# Editing a minibinder against a DUF4254 domain-containing protein

The target was a DUF4254 domain-containing protein from Mycobacteriaceae.

Target sequence: MPSDSTTRDLLSAVRQFYAVARSWHGEQPTADGAAGGIVEKALHLHAMNFGLWHHEDAARRTGAGDGEVARSKRAIDDLNDRRNAAIEDIDAALLDAFEPSQNPRAPLHTETPGTVVDRLSVLALRILHTDSATDAGPRLAVLEEQYNDLFDGLLQFLTRLRGGEVRFKLYRQFKSAGQRSYCALFEVPESG

Starting binder sequence: MPEEDRREIVDLLREAAKAMKRGASESELRERAYKVRAAADRAKAAGGRRMSYAMAQFLLVEGRNEAGISPGEIDIDELLAIIVEALREPR

Backbone model:
Amino acid sequence: MPSDSTTRDLLSAVRQFYAVARSWHGEQPTADGAAGGIVEKALHLHAMNFGLWHHEDAARRTGAGDGEVARSKRAIDDLNDRRNAAIEDIDAALLDAFEPSQNPRAPLHTETPGTVVDRLSVLALRILHTDSATDAGPRLAVLEEQYNDLFDGLLQFLTRLRGGEVRFKLYRQFKSAGQRSYCALFEVPESG
Amino acid sequence: MPEEDRREIVDLLREAAKAMKRGASESELRERAYKVRAAADRAKAAGGRRMSYAMAQFLLVEGRNEAGISPGEIDIDELLAIIVEALREPR
Repeated sequence: MPSDSTTRDLLSAVRQFYAVARSWHGEQPTADGAAGGIVEKALHLHAMNFGLWHHEDAARRTGAGDGEVARSKRAIDDLNDRRNAAIEDIDAALLDAFEPSQNPRAPLHTETPGTVVDRLSVLALRILHTDSATDAGPRLAVLEEQYNDLFDGLLQFLTRLRGGEVRFKLYRQFKSAGQRSYCALFEVPESG
Repeated sequence: MPEEDRREIVDLLREAAKAMKRGASESELRERAYKVRAAADRAKAAGGRRMSYAMAQFLLVEGRNEAGISPGEIDIDELLAIIVEALREPR
């Protein structure tokens, strides 16, 4: 089935998130992957999250000037827009790949695979950042457990989607021209 | 994890990935997995903690990438299973 390779390719790309981020030392994300396959789309999303993490890290460092903070905020807004688009690109590609297996009577899952991939990208970056910190052992163990559970969850989710046991929907978003205001708040999950 | 311990483990995983690409037997892959476990045990004894499944996966992918092995050229799930089995084996 065509969807078997798409699932395997997506999972392979997710497995790369930690290693690729480590190799991207500094600000060397991959080229924009709008025209690429599912692997390129996942890595493109990861590059947006890598950029967001790097700007957040720069803002935390002592000595950041006012001009650097302002430039970082504009870059963060742009990256959040591109992150949201990248999530939608992954979901659109999966809907295309799973079309032969679609079952309109299957239960609707409110979370999409693209959002789960996004969460795994963020977790890989958090693990990378925590792995570099002193006395990070207990915190790192929790993050690694969360990553493993979520990866298994993605695997099961994709398997059920391929089998027609569940379905999801992609709701279109219209970007505001130029500047985002409060719509970009989805890039940072609120704590309870 | 200290960088020197991490580097040793990645180097061993790189060699395990290269061995699998050459068609090494499961027995040879297990021998290599025990070398990874020994390095992980030394890192743990030096004040670290037990290597998780997630970290083993991350470092294996890094080693594969360093070897120039593209995704799909080896069955990374099979190799990871062999590595993790050795890491979790009781003393």

All structures and binding effects described here were predicted by computation, and none was measured.

## Helix 3 and its flanking loops

The first design changed the binder's A to K at position 54, F to D at 58 and E to L at 62, all in helix 3, and D to R at 77 in helix 4. It scored far below the starting binder, which served as the baseline, and could not be placed reliably. Originally, A54 had rested on target E144 and F58 on target Y18, I127 and Y147, while E62 and D77 formed salt bridges with target R22 and R15, respectively. Putting charge into a hydrophobic patch and removing the arginines' acidic partners could both have contributed.

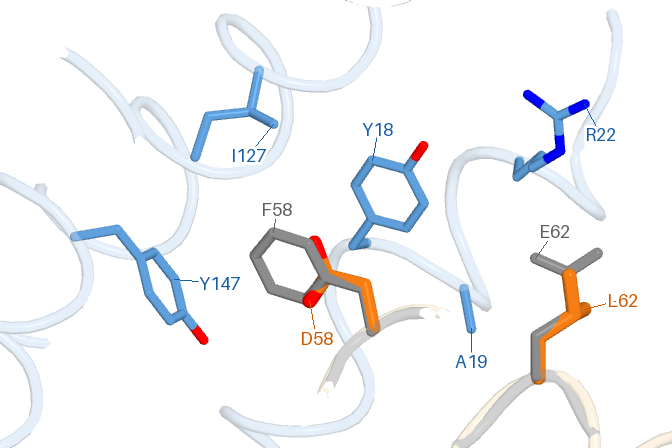
F to D at 58 and E to L at 62 are overlaid on the earlier pose, with old side chains gray, new ones orange and target Y18, A19, R22, I127 and Y147 blue. The close-ups each come from a single predicted structure, whose polar contacts are dashed; the description keeps to bonds found in a majority of the models.

Changing Q to D at position 57 and F to K at 58 brought a large predicted loss. Q57 had lain against target R15, but no dependable binding mode remained. Both designs so far had swapped F58 for a charged residue, suggesting that its aromatic ring mattered, though neither isolated that edit.

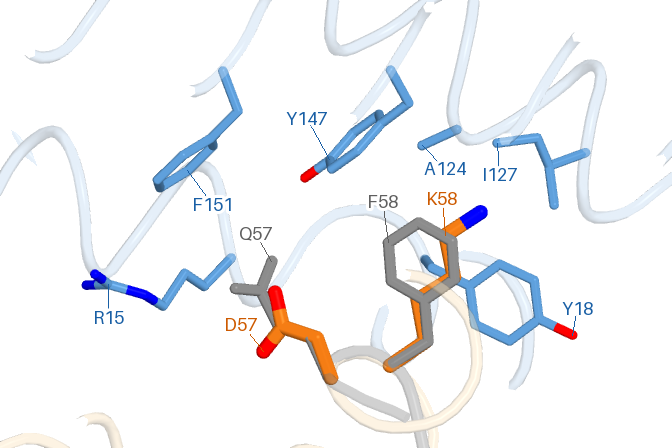
Q to D at 57 and F to K at 58 are overlaid on the earlier pose near target R15, Y18, I127 and Y147.

The next design combined R to K at position 49, V to F at 61, R to E at 64 and P to A at 71. The modelled interaction got much weaker, and its geometry became uncertain. The binder's loop residue R49 had reached across target G137, L140 and A141 and paired with E144, while V61 sat against target R15 and Q16. R64 and P71 had only grazed the target. Lysine's shorter reach or phenylalanine's bulk may have been responsible.

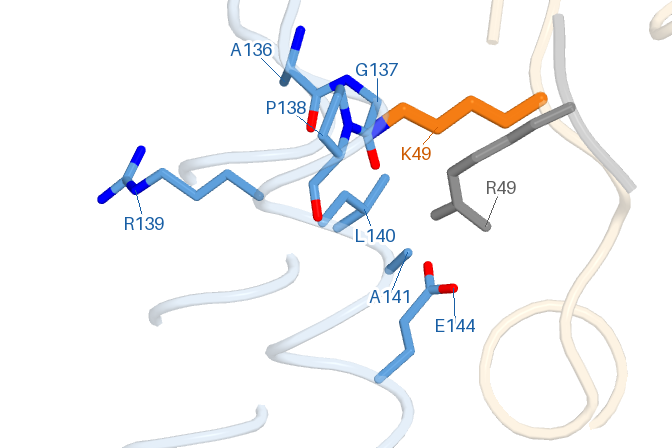
R to K at 49 is overlaid on the earlier pose near target G137, L140, A141 and E144.

A single edit in helix 3, Y to K at position 53, sharply decreased predicted affinity. The binder no longer settled into a credible position. Y53 had made only marginal contact with target N148, too little to explain the result.

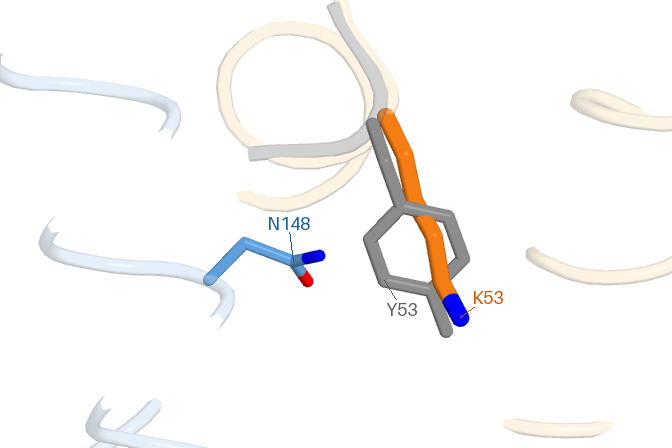
Y to K at 53 is overlaid on the earlier pose beside target N148.

## Helix 1, helix 3 and their surroundings

Together, E to K at position 4 in helix 1 and I to V at 69 in a loop gave a predicted gain. Neither position touched the target consistently before or after, so the contacts offered no explanation. Both edits were carried into the new baseline.

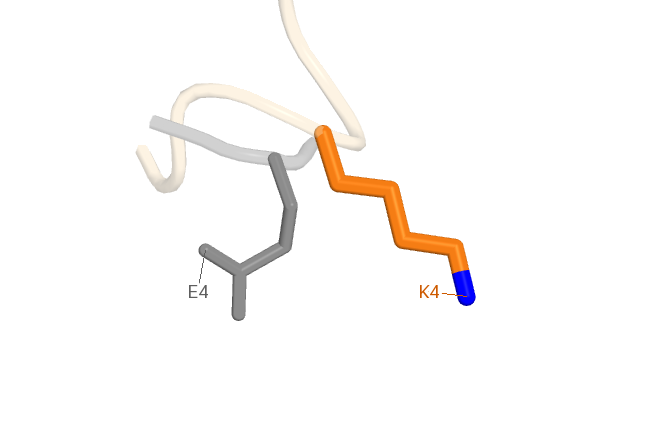
E to K at 4 is shown, with no target residue near enough to draw.

With M to W at position 55, the design scored far below this baseline. M55, in helix 3, had packed against target Y18, and the variant yielded no trustworthy complex. Methionine is slender and flexible, so the rigid rings of tryptophan may not have fitted the same space.

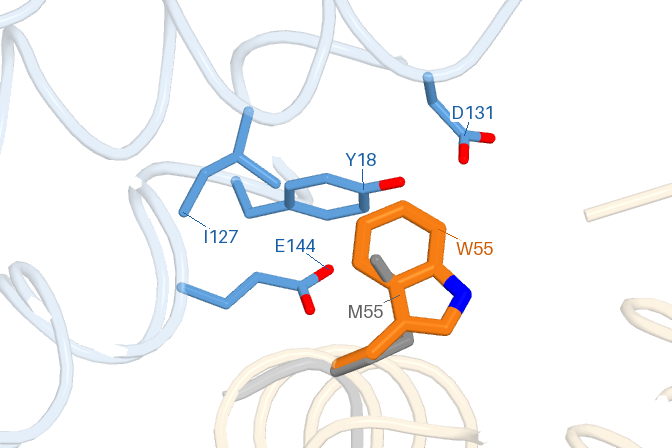
M to W at 55 is overlaid on the earlier pose among target Y18, I127, D131 and E144.

Pairing R to I at position 6 with V to L at 61 was expected to reduce affinity greatly, and left the binder's placement unresolved. R6 in helix 1 had leaned on target R22 despite their shared positive charge. Any relief from that repulsion was perhaps outweighed by lost packing, or by the larger leucine crowding target R15 and Q16.

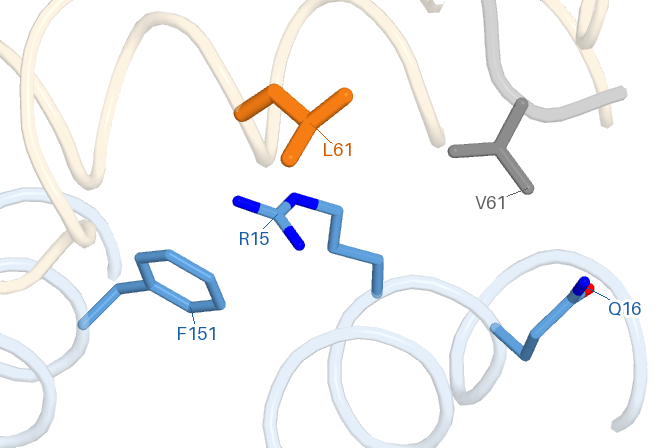
V to L at 61 is overlaid on the earlier pose near target R15, Q16 and F151.

Another design changed E to D at position 3, R to Y at 49, S to R at 52 and E to Q at 62. A large predicted loss followed, with no reliable structure. E3 had paired with target R22, which E62 only brushed in this baseline. R49 and S52 had held target E144 through a salt bridge and a hydrogen bond. Disturbing those polar contacts was a plausible cause, but the edits could not be separated.

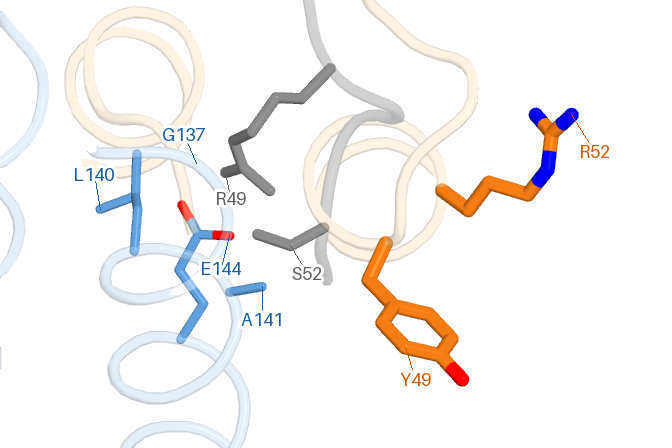
R to Y at 49 and S to R at 52 are overlaid on the earlier pose near target G137, L140, A141 and E144.

Y to K at position 53 was then tried on the baseline carrying K4 and V69. Predicted affinity again decreased steeply. Here Y53 had packed against target N148, a contact the lysine may have failed to replace, although the model was too uncertain to tell.

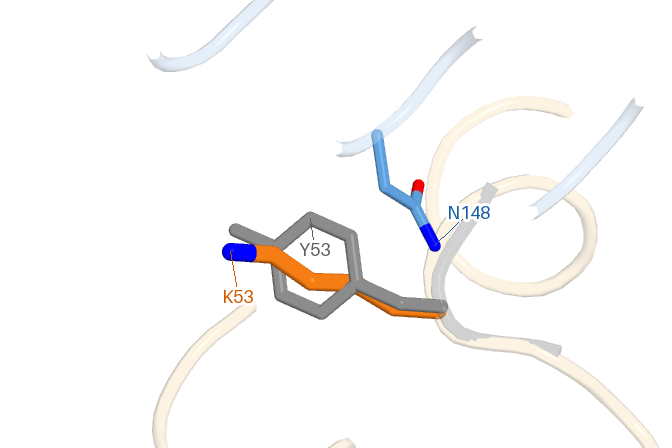
Y to K at 53 is overlaid on the baseline's pose beside target N148.

The same edit, Y to K at position 53, next came with A to V at 17, R to Q at 64 and A to V at 86. The modelled interaction got stronger, and all four edits entered the baseline. K53 lay against target N148 and formed a salt bridge with target D152, while Q57 gained a hydrogen bond to target Y147. Position 64 lost its faint contact with target Q16, and positions 17 in helix 1 and 86 in helix 4 stayed out of the interface. Since the lysine alone had given a predicted loss, its effect apparently depended on at least one of its companions.

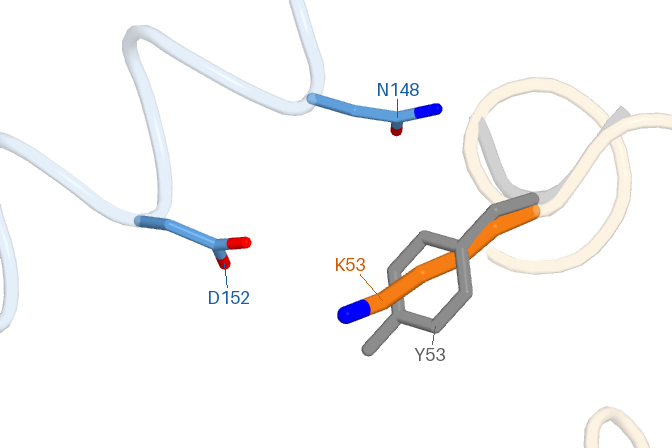
Y to K at 53 is shown with target N148 and D152.

## The outer helices and the start of helix 3

Changing A to E at position 46 in helix 2 and R to D at 88 in helix 4 produced a large predicted loss. Neither position had a lasting target contact in either design, yet the binder shifted and K53 lost its salt bridge to target D152. The added negative charge may have acted at a distance.

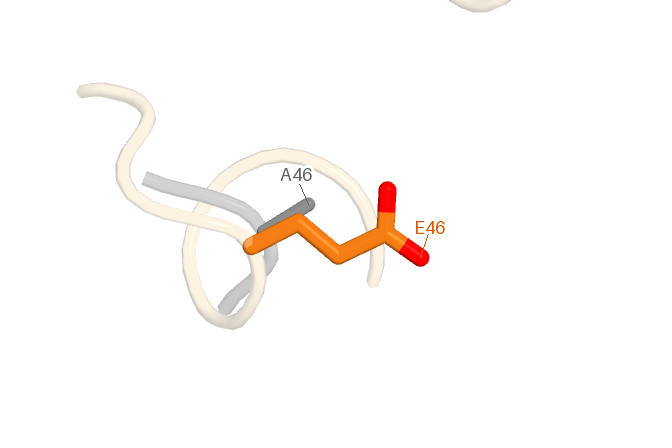
A to E at 46 is shown with the old binder overlaid on the new pose and no target residue in range.

Reversing a charge, K to E at position 53, left predicted affinity about the same, so the baseline kept its lysine. E53 hydrogen-bonded to target N148 instead of pairing with target D152. The binder's A54 lost a backbone hydrogen bond to N148, while Q57 gained a hydrogen bond to target R15. Either these exchanges balanced or the salt bridge contributed little.

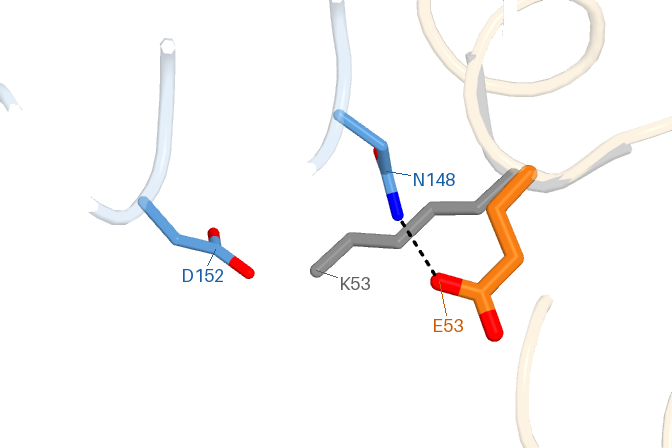
K to E at 53 is shown with target N148 and D152.

A design with M to K at position 55, Q to M at 57, E to A at 78 and P to E at 90 scored level with the baseline and was not kept. K55 traded packing against target Y18 for a salt bridge with target D131. M57 stayed against target R15 and replaced the hydrogen bond to target Y147 with packing. Positions 78 and 90 remained outside the interface. The new contacts may have roughly compensated for the old.

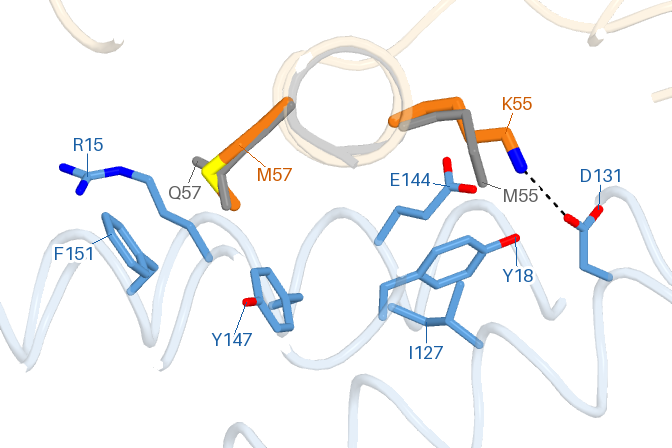
Q to M at 57 and M to K at 55 are shown near target R15, Y18, D131 and Y147.

With R to E at position 49 and Q to D at 57, the modelled interaction got weaker. E49 touched target G137 but lacked arginine's packing against target L140 and its salt bridge to E144. D57 paired with target R15 but gave up the hydrogen bond to Y147, and the binder's K53 parted from target D152. The new salt bridge apparently did not cover these losses, and an acid near target E144 may have added repulsion.

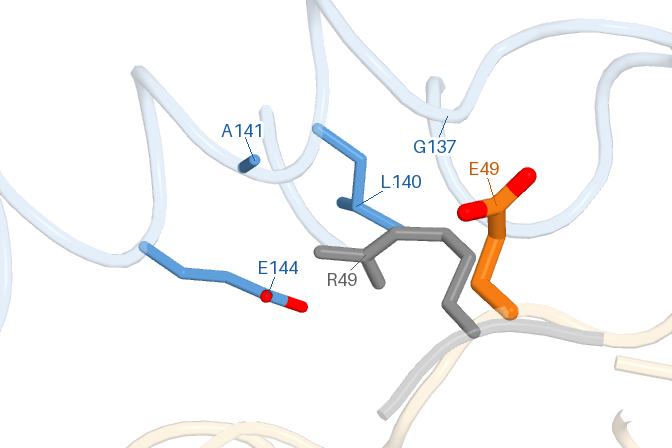
R to E at 49 is shown with target G137, L140, A141 and E144.

K to L at position 53 brought no clear predicted gain or loss, and the baseline stood. Leucine only skimmed target N148 and could not pair with target D152, while the binder's A54 lost its backbone hydrogen bond to N148. Alongside the glutamate result, this suggested that both polar contacts were dispensable in this baseline.

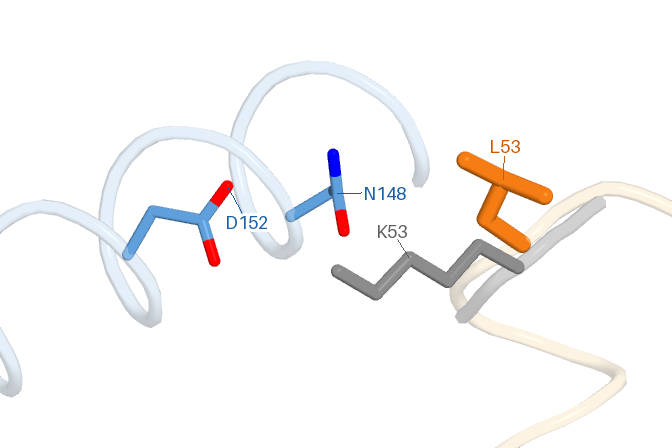
K to L at 53 is shown with target N148 and D152.

## The polar edges of the interface

Combining S to R at position 52 with N to L at 65 was expected to reduce affinity severely. S52, just before helix 3, had hydrogen-bonded to target E144, and N65, at the helix's far end, to target Q16. No convincing bound arrangement survived. Arginine may have been too large despite its complementary charge, and leucine's side chain could not form a hydrogen bond.

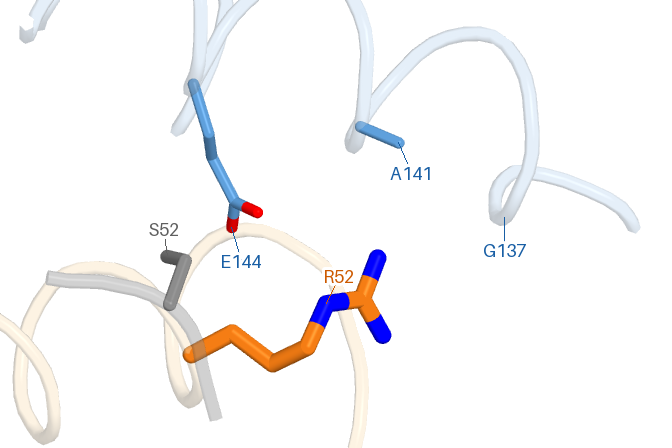
S to R at 52 is overlaid on the earlier pose near target G137, A141 and E144.

Predicted affinity decreased with E to Y at position 3 in helix 1. The salt bridge to target R22 disappeared, and tyrosine found no stable partner. The binder's R6 gained a hydrogen bond to target Y18 and a salt bridge to target D131, but these apparently fell short. This isolated edit supported keeping an acid beside target R22.

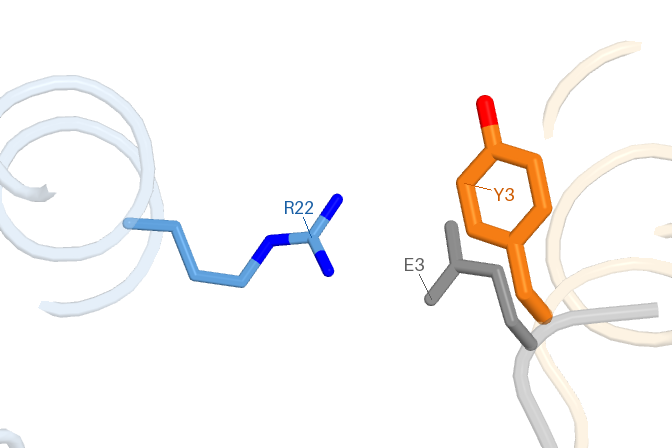
E to Y at 3 is shown with target R22.

G to E at position 72, in the loop between helices 3 and 4, scored above the baseline and was kept. Glycine had made no consistent contact, whereas glutamate just reached target R8. Attraction between opposite charges may have helped, as might a less flexible loop, but so light a contact did not settle the cause.

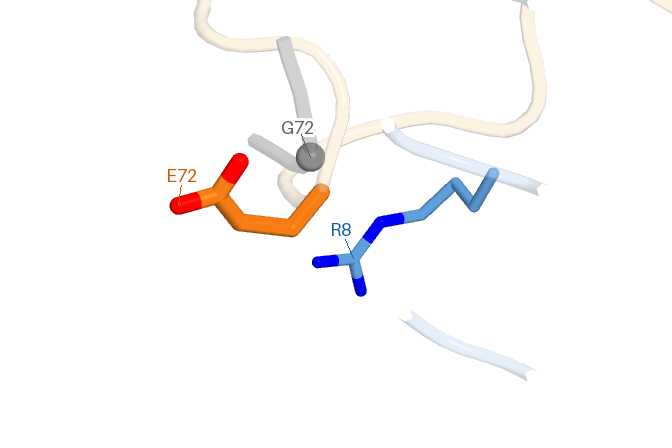
G to E at 72 is shown with target R8.

## The whole interface

That design was the best overall and scored far above the starting binder. It carried E to K at position 4, A to V at 17, Y to K at 53, R to Q at 64, I to V at 69, G to E at 72 and A to V at 86.

Final binder sequence: MPEKDRREIVDLLREAVKAMKRGASESELRERAYKVRAAADRAKAAGGRRMSKAMAQFLLVEGQNEAGVSPEEIDIDELLAIIVEVLREPR

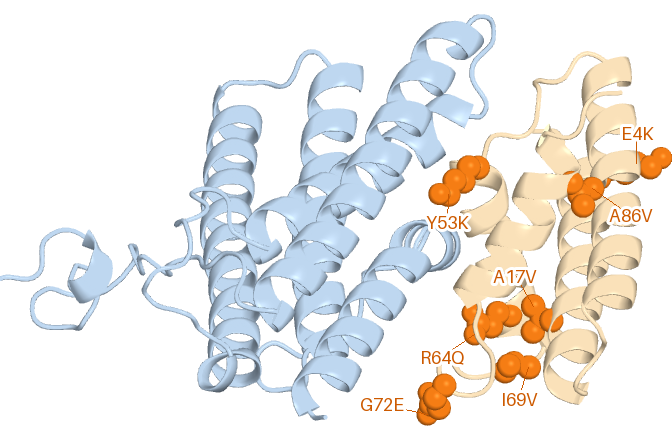
The final complex is shown with the target pale blue, the binder pale orange and side chains that differ from the start as orange spheres.

The predictions favored preserving the center of binder helix 3: aromatic F58 against target Y18, I127 and Y147, and compact V61 against target R15 and Q16. Flexible side chains suited positions 55 and 57, where methionine and glutamine could be exchanged together for lysine and methionine.

Around that center, they favored complementary polar groups. Binder E3 and E62 faced target R22, D77 faced target R15, and E72 approached target R8. Binder R49 and the small S52 held target E144, while N65 hydrogen-bonded to target Q16. Position 53 accepted lysine, glutamate or leucine once V17, Q64 and V86 were present, although lysine without them gave a large predicted loss.

The predictions argued against tryptophan at 55 and against replacing the acid at 3 with tyrosine. Less certainly, because those edits came in groups, they disfavored charge at 58, larger side chains at 52 and 61, replacing R49 or N65, and adding acids at 46 and 88 together. Every predicted gain came from editing the rim of the interface or positions beyond it, with the central residues left in place.